Scientist: What stands out at this site on the target?

Colleague: A glutamate. It sits on a helix among alanines and a leucine, so a binder meets one strong negative charge in a mostly small, nonpolar stretch. The target is a small secreted protein from leotiomyceta, and the sequence shown may be one domain of it. The binder is a 68-residue minibinder.

Target: MYFKGAFIFSLLASALAAPIANGDKKVKRGILSVQDYSQFQISDGVAGNALAEVQAKFPIDESDLASVDDEDLAIIKAARETAEAAETEAGGFNEAIEAAGGKKTTEGKALQVGKIKNKVLKLQLEVLALKIEAAKGEDNAEKLAEEQKKLDKNVATDKASAGQASQSVDFQGTSQP

Starting binder: SEDAKYDALYEKAKLKYDADKARFIVKVLTMRLEYNKLNEKARKKTERKLKVYKKLLKLKIKEEAANQ

This is the structural model for those sequences.
Amino acid sequence: MYFKGAFIFSLLASALAAPIANGDKKVKRGILSVQDYSQFQISDGVAGNALAEVQAKFPIDESDLASVDDEDLAIIKAARETAEAAETEAGGFNEAIEAAGGKKTTEGKALQVGKIKNKVLKLQLEVLALKIEAAKGEDNAEKLAEEQKKLDKNVATDKASAGQASQSVDFQGTSQP
Amino acid sequence: SEDAKYDALYEKAKLKYDADKARFIVKVLTMRLEYNKLNEKARKKTERKLKVYKKLLKLKIKEEAANQ
Repeated sequence: MYFKGAFIFSLLASALAAPIANGDKKVKRGILSVQDYSQFQISDGVAGNALAEVQAKFPIDESDLASVDDEDLAIIKAARETAEAAETEAGGFNEAIEAAGGKKTTEGKALQVGKIKNKVLKLQLEVLALKIEAAKGEDNAEKLAEEQKKLDKNVATDKASAGQASQSVDFQGTSQP
Repeated sequence: SEDAKYDALYEKAKLKYDADKARFIVKVLTMRLEYNKLNEKARKKTERKLKVYKKLLKLKIKEEAANQ
């Protein structure tokens, strides 16, 4: 039976075996590594598939979030912080859009599309971290609802822009915890 | 009192959440009760919050239907 929407298969480190019911689940080995923003950004290319692009960069198995390694969770949280910084800080999208002459210029339009894809990156990582924490027992239903709604809105904006040129920024940051 | 604490939660939530967010919160709290190993204090707190958000969901569905 297929799940509609997001298409995520954790490979290799977390998908080594078929789903197995256990009495006690063990924390799985981490599958993420520290990367530069240039390696995990999703803003170069075209709009329309931002959510799937984030899921490919961060292929966490959402069927067993309680088992996600603590180091992977820390990398996800650091990547989210860097994606947020890439919007607002020097060298980021807001600065680049202003330098391009605003959102109505050819370059500014592509950067605005890229900024929306970067918001999907940030929000998916935030939602993923909140879901992992909830699965591990954190009482965060209200925050998760708030961030999920923001994510859904930006995913919809990306889909509505499908096929439009998207441009990233040369932002200096990492997913280092 | 506990009743006053959750009445205050309800009043704050009315200002913050629409039906979609309330529905999502109900879903997450329901899953927490079903799938997390909660001590008695945490279980009771979660049950009280779930009652608040179910009440809110009913209200917001009614209000949003009236505004269409």

Scientist: Which residues meet in the starting design?

Colleague: The glutamate is the target's E142. The binder's Y53 hydrogen-bonds to it and packs against it, and the binder's K49 forms salt bridges with E142 and D139. From the binder's second helix, F24, I25, V28 and L29 cover the target's A141, L144 and A145. K16 and Y17 reach the target's E146, and K21 lies against its K149. The poses and the rankings alike are calculated; nothing here has been measured.

Scientist: Start with R32E on helix 2. In the baseline, the binder's R32 hydrogen-bonds to the backbone of the target's G137 and packs on D139. What does a glutamate do there?

Colleague: It underperforms the baseline in silico by a wide margin. E32 makes only marginal contact with the target's A134, N140, A141 and L144, and the G137 and D139 contacts are gone. The pose also moves, and the binder's K16 and Y17 lose their contacts with E146. A likely factor is charge, since a negative side chain suits a spot near D139 less well than a positive one. The starting design remains the baseline.

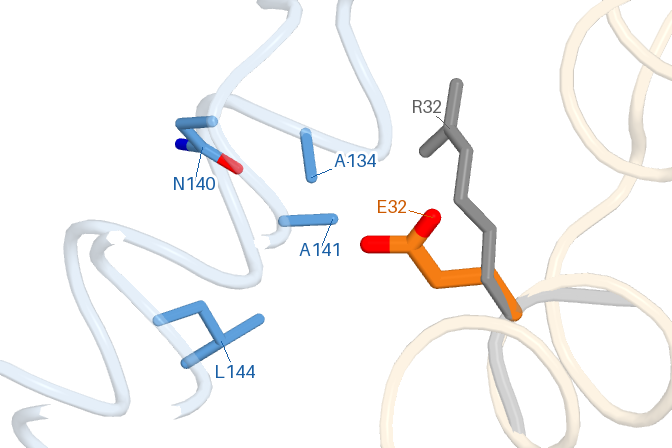
Close-up of R32E, with the old side chain in gray, the new one in orange and the target's A134, N140, A141 and L144 in blue. Dashes in these pictures mark polar contacts in a single prediction; the text counts only contacts that most of the models share.

Scientist: Next is F24Y/L29V, two edits on helix 2. F24 packs on the target's L144, A145 and Q148, and L29 on its A141.

Colleague: Predicted affinity decreases sharply, and the model can't settle on a trustworthy placement for this mutant. The tyrosine adds a polar hydroxyl where F24 faces mostly nonpolar groups, and the valine is smaller than the leucine. Either could contribute, but the pair can't be separated. The baseline is unchanged.

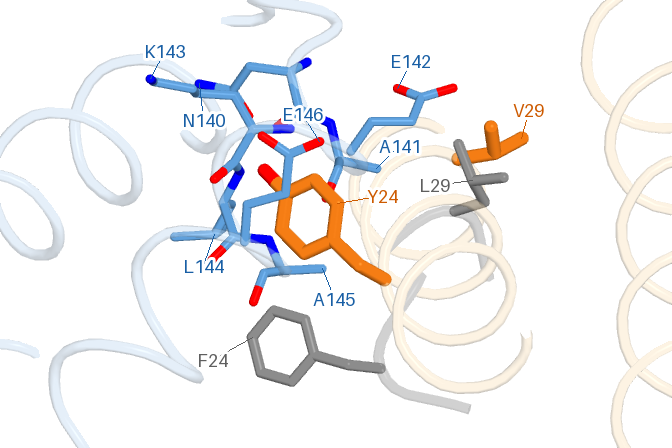
Close-up of F24Y/L29V near the target's N140, A141, E142, K143, L144, A145 and E146.

Scientist: What about I25H/V28W, also on helix 2? I25 packs on the target's A141, E142 and A145, and V28 on its A141.

Colleague: This mutant is predicted to diminish binding strongly, again without a reliable pose. One edit puts a polar ring in place of a greasy side chain, and the other puts a very bulky ring in place of a small one. Both look awkward against closely packed alanines, though that is an inference, and neither edit can be blamed alone. The baseline stays.

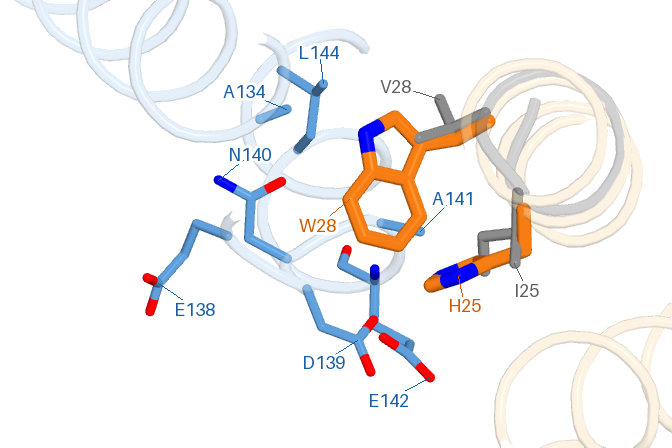
Close-up of I25H/V28W near the target's A134, E138, D139, N140, A141, E142 and L144.

Scientist: Back to position 24, with a single edit this time: F24M, a flexible chain instead of a ring.

Colleague: It outperforms the baseline in silico. M24 still packs on the target's L144 and Q148, and it trades A145 for F3. As the pose shifts, the binder's Y17 picks up A145, K21 picks up Q148, and the backbone of K16 hydrogen-bonds to K149. There are losses too: Y17 and I25 leave E142, and N36 gives up its hydrogen bond to the backbone of A135. Methionine probably suits the spot because it is nonpolar and flexible. The F24M mutant becomes the baseline.

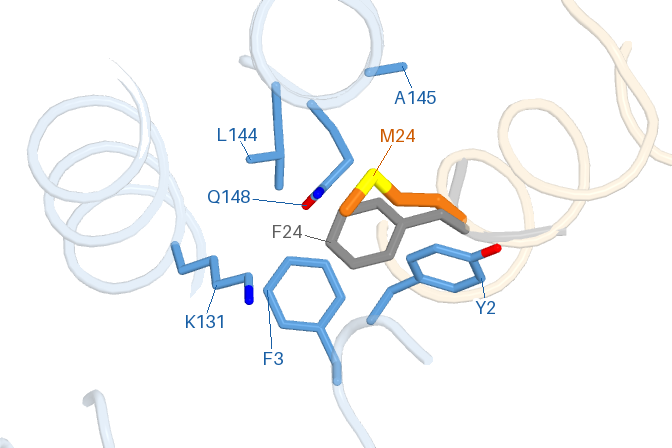
Close-up of F24M with the target's Y2, F3, K131, L144, A145 and Q148.

Scientist: Now helix 3, with K49R/Y53R. In the new baseline both binder residues contact the target's E142, K49 through a salt bridge and Y53 through a hydrogen bond and packing. Do two arginines hold the glutamate more tightly?

Colleague: No, predicted affinity falls a long way, and no dependable pose emerges. K49R keeps the positive charge, while Y53R swaps an aromatic ring for a charged chain. Extra positive charge near E142 evidently isn't enough to rescue the pair, but the predictions don't show which edit does the harm. F24M remains the baseline.

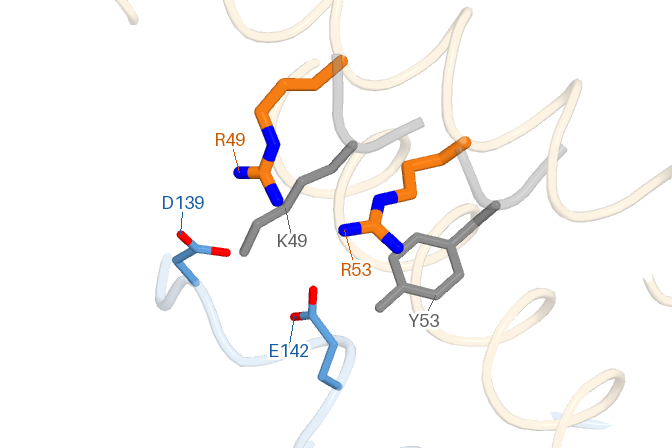
Close-up of K49R/Y53R with the target's D139 and E142.

Scientist: Then Y17R/K21L. Y17, in a loop, packs on the target's A145 and E146 and hydrogen-bonds to E146. K21, on helix 2, packs on Q148 and K149 and has a salt bridge with D152.

Colleague: The mutant underperforms badly in silico, and its placement is too uncertain to read contacts from. The leucine can't form a salt bridge, so the link to D152 would be lost, and the arginine gives up the tyrosine's ring. The two effects remain tangled together. No change to the baseline.

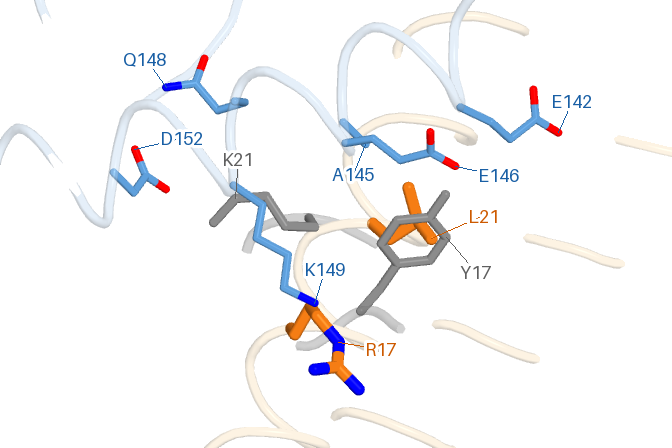
Close-up of Y17R/K21L with the target's E142, A145, E146, Q148, K149 and D152.

Scientist: Y53H tests helix 3 alone. Histidine is still a ring with polar atoms, only smaller.

Colleague: It is predicted to diminish binding, though less severely than most of the losing mutants so far. H53 only grazes the target's E142, where Y53 both packs and hydrogen-bonds. Its smaller size may be why. The shifted pose gives M24, I25 and V28 some extra packing, but K16 loses its salt bridge with E146 and its backbone hydrogen bond to K149, and Y17 leaves A145. The baseline holds.

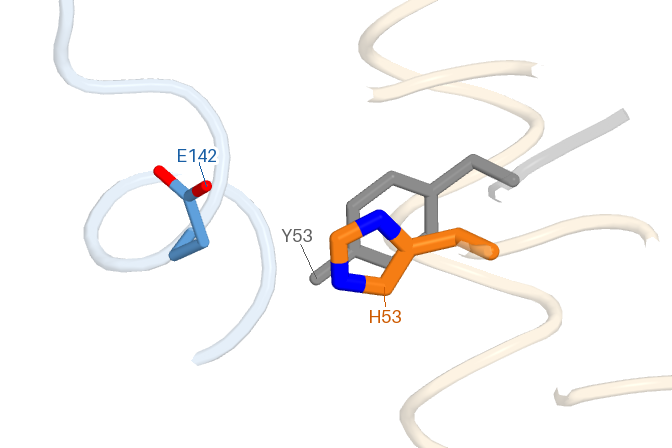
Close-up of Y53H with the target's E142.

Scientist: K16R is a gentle edit on helix 1, one positive side chain for another. K16 has a salt bridge with the target's E146, and its backbone hydrogen-bonds to K149.

Colleague: Predicted affinity is essentially level with the baseline. R16 keeps both contacts even though the pose moves a little. Preserving the charge is probably what matters here. With no gain, K16 stays.

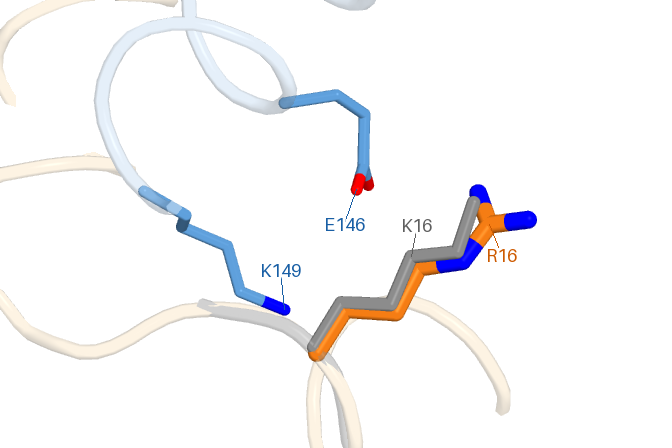
Close-up of K16R with the target's E146 and K149.

Scientist: M24K/N36S combines helix 2 with a loop. M24 packs on the target's F3, L144 and Q148, while N36 makes only slight contact with A134, A135, K136 and G137.

Colleague: Predicted affinity drops heavily, and the model loses confidence in the pose. M24K places a charge where a nonpolar side chain meets F3 and L144, which is a plausible cause. N36S was changed at the same time, so its share is unknown. The baseline is still the F24M mutant.

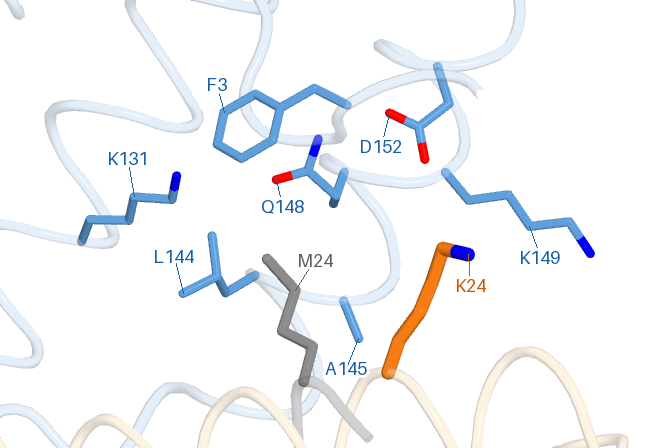
Close-up of M24K with the target's F3, K131, L144, A145, Q148, K149 and D152.

Scientist: K21D/R32E brings back the glutamate at position 32, now with a charge reversal at 21. K21 bridges to the target's D152 and packs on Q148 and K149. R32 has its hydrogen bond to the G137 backbone and its packing on D139.

Colleague: This mutant is predicted to boost binding. D21 forms a salt bridge with the target's K149, a sensible pairing of opposite charges, whereas K21 sat beside a residue of its own charge. E32 again makes only faint contact, with the same four residues as in the first mutant. The pose shifts, bringing Y17 and I25 onto E142 and M24 onto K149, at the cost of K16's backbone hydrogen bond to K149 and Y17's contacts with A145 and E146.

Scientist: So is R32E harmful or not?

Colleague: It depends on its surroundings. Alone on the starting design it fares far worse; alongside K21D, on the F24M background, it is part of a gain. The contacts at position 32 don't explain the difference, and K21D was never tried alone. The baseline now carries F24M, K21D and R32E.

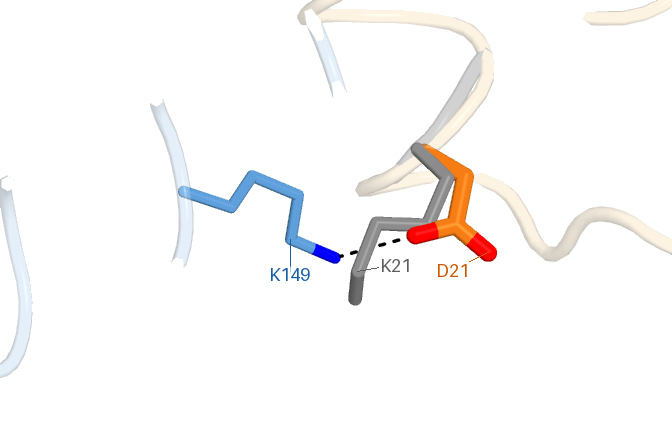
Close-up of K21D with the target's K149.

Scientist: L9R/Y17E, then. L9, on helix 1, makes slight contact with the target's E142, and Y17 now packs on that same glutamate.

Colleague: It underperforms by a large margin in silico. R9 has no lasting contact with the target, and E17 leaves E142 for a faint touch on K149. A negative side chain at 17 would be repelled by E142, which fits the move, but L9R may contribute as well. The baseline is kept.

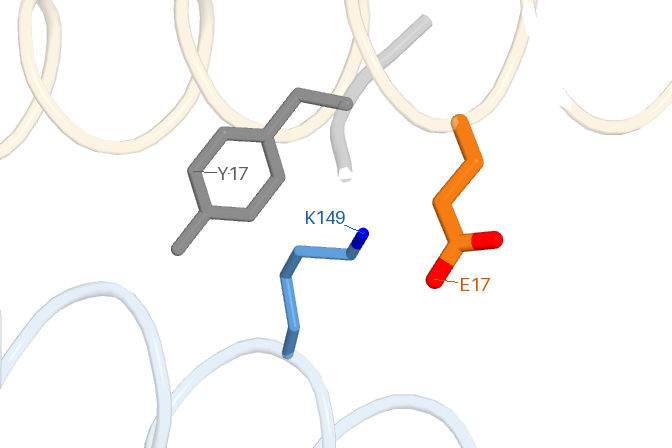
Close-up of Y17E with the target's K149.

Scientist: V28L/K37H looks milder. V28 packs on the target's A141, L144 and A145, and K37, in a loop, lightly touches D64.

Colleague: Even so, predicted affinity decreases greatly. L28 keeps L144 and A145 but loses A141, H37 loses D64, and M24 no longer packs on K149. Y17 regains its contacts with E146, and the binder's D18 gains a salt bridge with K149, yet the mutant still ranks far lower. Leucine's extra bulk may fit poorly beside A141, but the edits came together. The baseline stands.

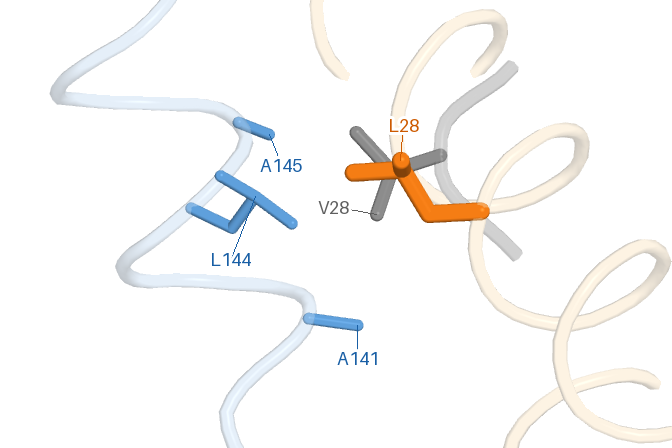
Close-up of V28L with the target's A141, L144 and A145.

Scientist: I25F is a single edit on helix 2. I25 packs on the target's E142 and A145, so does a larger nonpolar side chain cover them better?

Colleague: It is predicted to diminish binding severely. The contacts don't really explain that: F25 packs on the same two residues, Y17 exchanges its packing on E142 for a hydrogen bond to E146, and K49 gains packing on E142. The ring's added bulk could be a strain, but that is only a guess. I25 remains.

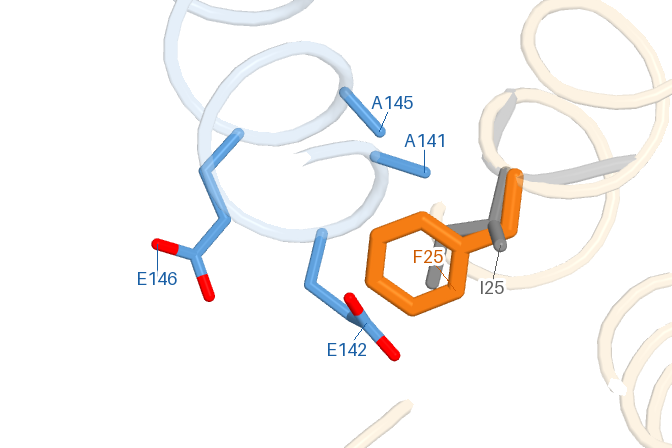
Close-up of I25F with the target's A141, E142, A145 and E146.

Scientist: Y53L keeps a sizeable nonpolar side chain on helix 3 but drops the ring and the hydroxyl.

Colleague: Predicted affinity plunges. L53 has no lasting contact with the target, so both the packing on E142 and the hydrogen bond to it vanish. Leucine has no polar group to offer a charged glutamate, which probably accounts for much of the loss. Y53 stays in the baseline.

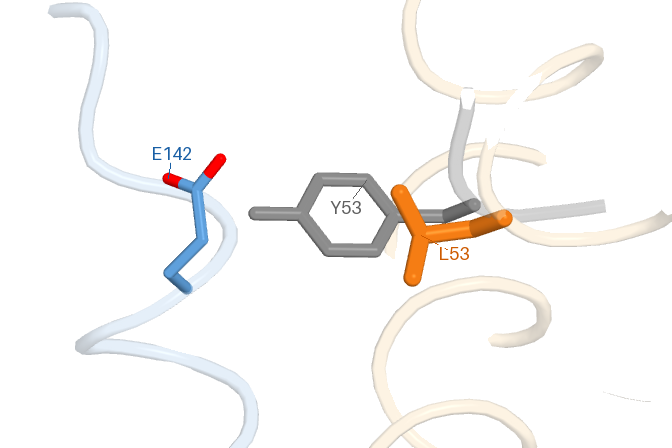
Close-up of Y53L with the target's E142.

Scientist: N36W puts a large aromatic in the loop, where N36 packs on the target's A135.

Colleague: That mutant falls far below the baseline in silico. W36 still packs on A135, so the listed contact gives no reason for the drop. Crowding by such a large side chain is possible, though not shown. The baseline is unchanged.

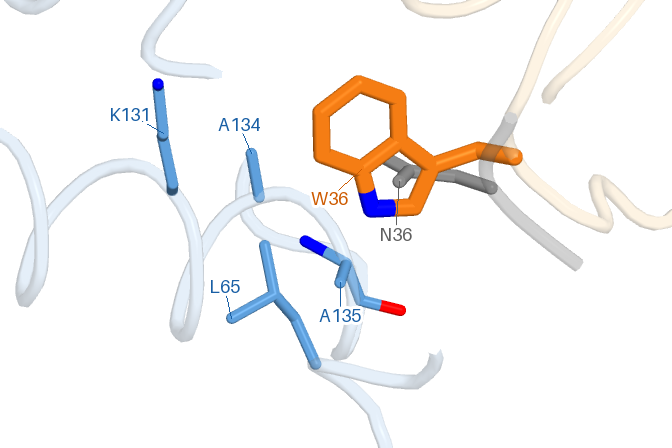
Close-up of N36W with the target's L65, K131, A134 and A135.

Scientist: And I25V/Y53L, a slight trim on helix 2 together with the leucine at 53?

Colleague: It underperforms heavily, with no pose worth trusting. Y53L alone already costs a great deal, so it may well drive this result; what I25V adds can't be told. The baseline is retained.

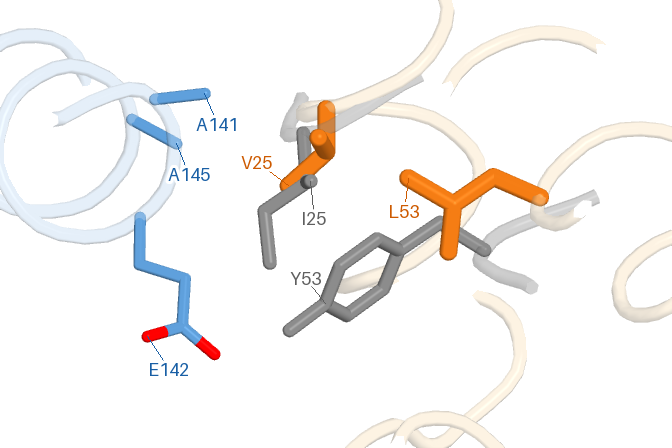
Close-up of I25V/Y53L with the target's A141, E142 and A145.

Scientist: Which design ends up ahead overall?

Colleague: The mutant carrying K21D/F24M/R32E. Its predicted affinity is far above the starting design's, and the model is confident in its interface.

Final binder: SEDAKYDALYEKAKLKYDADDARMIVKVLTMELEYNKLNEKARKKTERKLKVYKKLLKLKIKEEAANQ

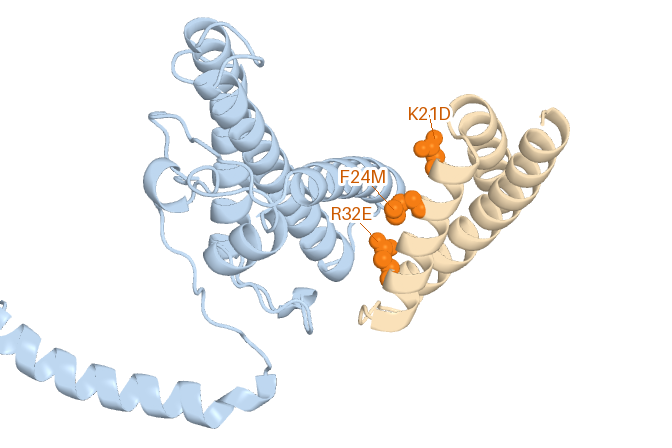
The whole final complex, with the target in pale blue, the binder in pale orange and the side chains that differ from the start as orange spheres.

Scientist: So what does this target want from a binder?

Colleague: The predictions favor a tyrosine at 53 to pack on and hydrogen-bond to the target's E142. Histidine and leucine each do worse there alone, and arginine fails as part of a pair. A lysine at 49 adds salt bridges to E142 and D139; its only replacement, arginine, was tested alongside Y53R, so its own effect is open.

Helix 2 needs nonpolar side chains of the right size against A141, L144 and A145: methionine at 24, isoleucine at 25, valine at 28 and leucine at 29. Phenylalanine at 25 is costly by itself. The other replacements at these positions that fared badly came in pairs, so they are weaker evidence.

At the edges, charge should complement the target. An aspartate at 21 pairs with K149, though its gain came together with R32E, and a positive side chain at 16 can serve E146, with lysine and arginine about equal. Tyrosine at 17 is the safer choice, as both charged replacements were in losing pairs. Position 36 favors asparagine over a bulky tryptophan.

Scientist: And what should be avoided?

Colleague: Oversized rings at 25 and 36, and any loss of the tyrosine at 53. Charge or extra polarity at 24 is a likely risk too. Position 32 shouldn't be judged in isolation, because the same glutamate accompanies both a large loss and a gain. Whether any of these designs truly binds is still unknown.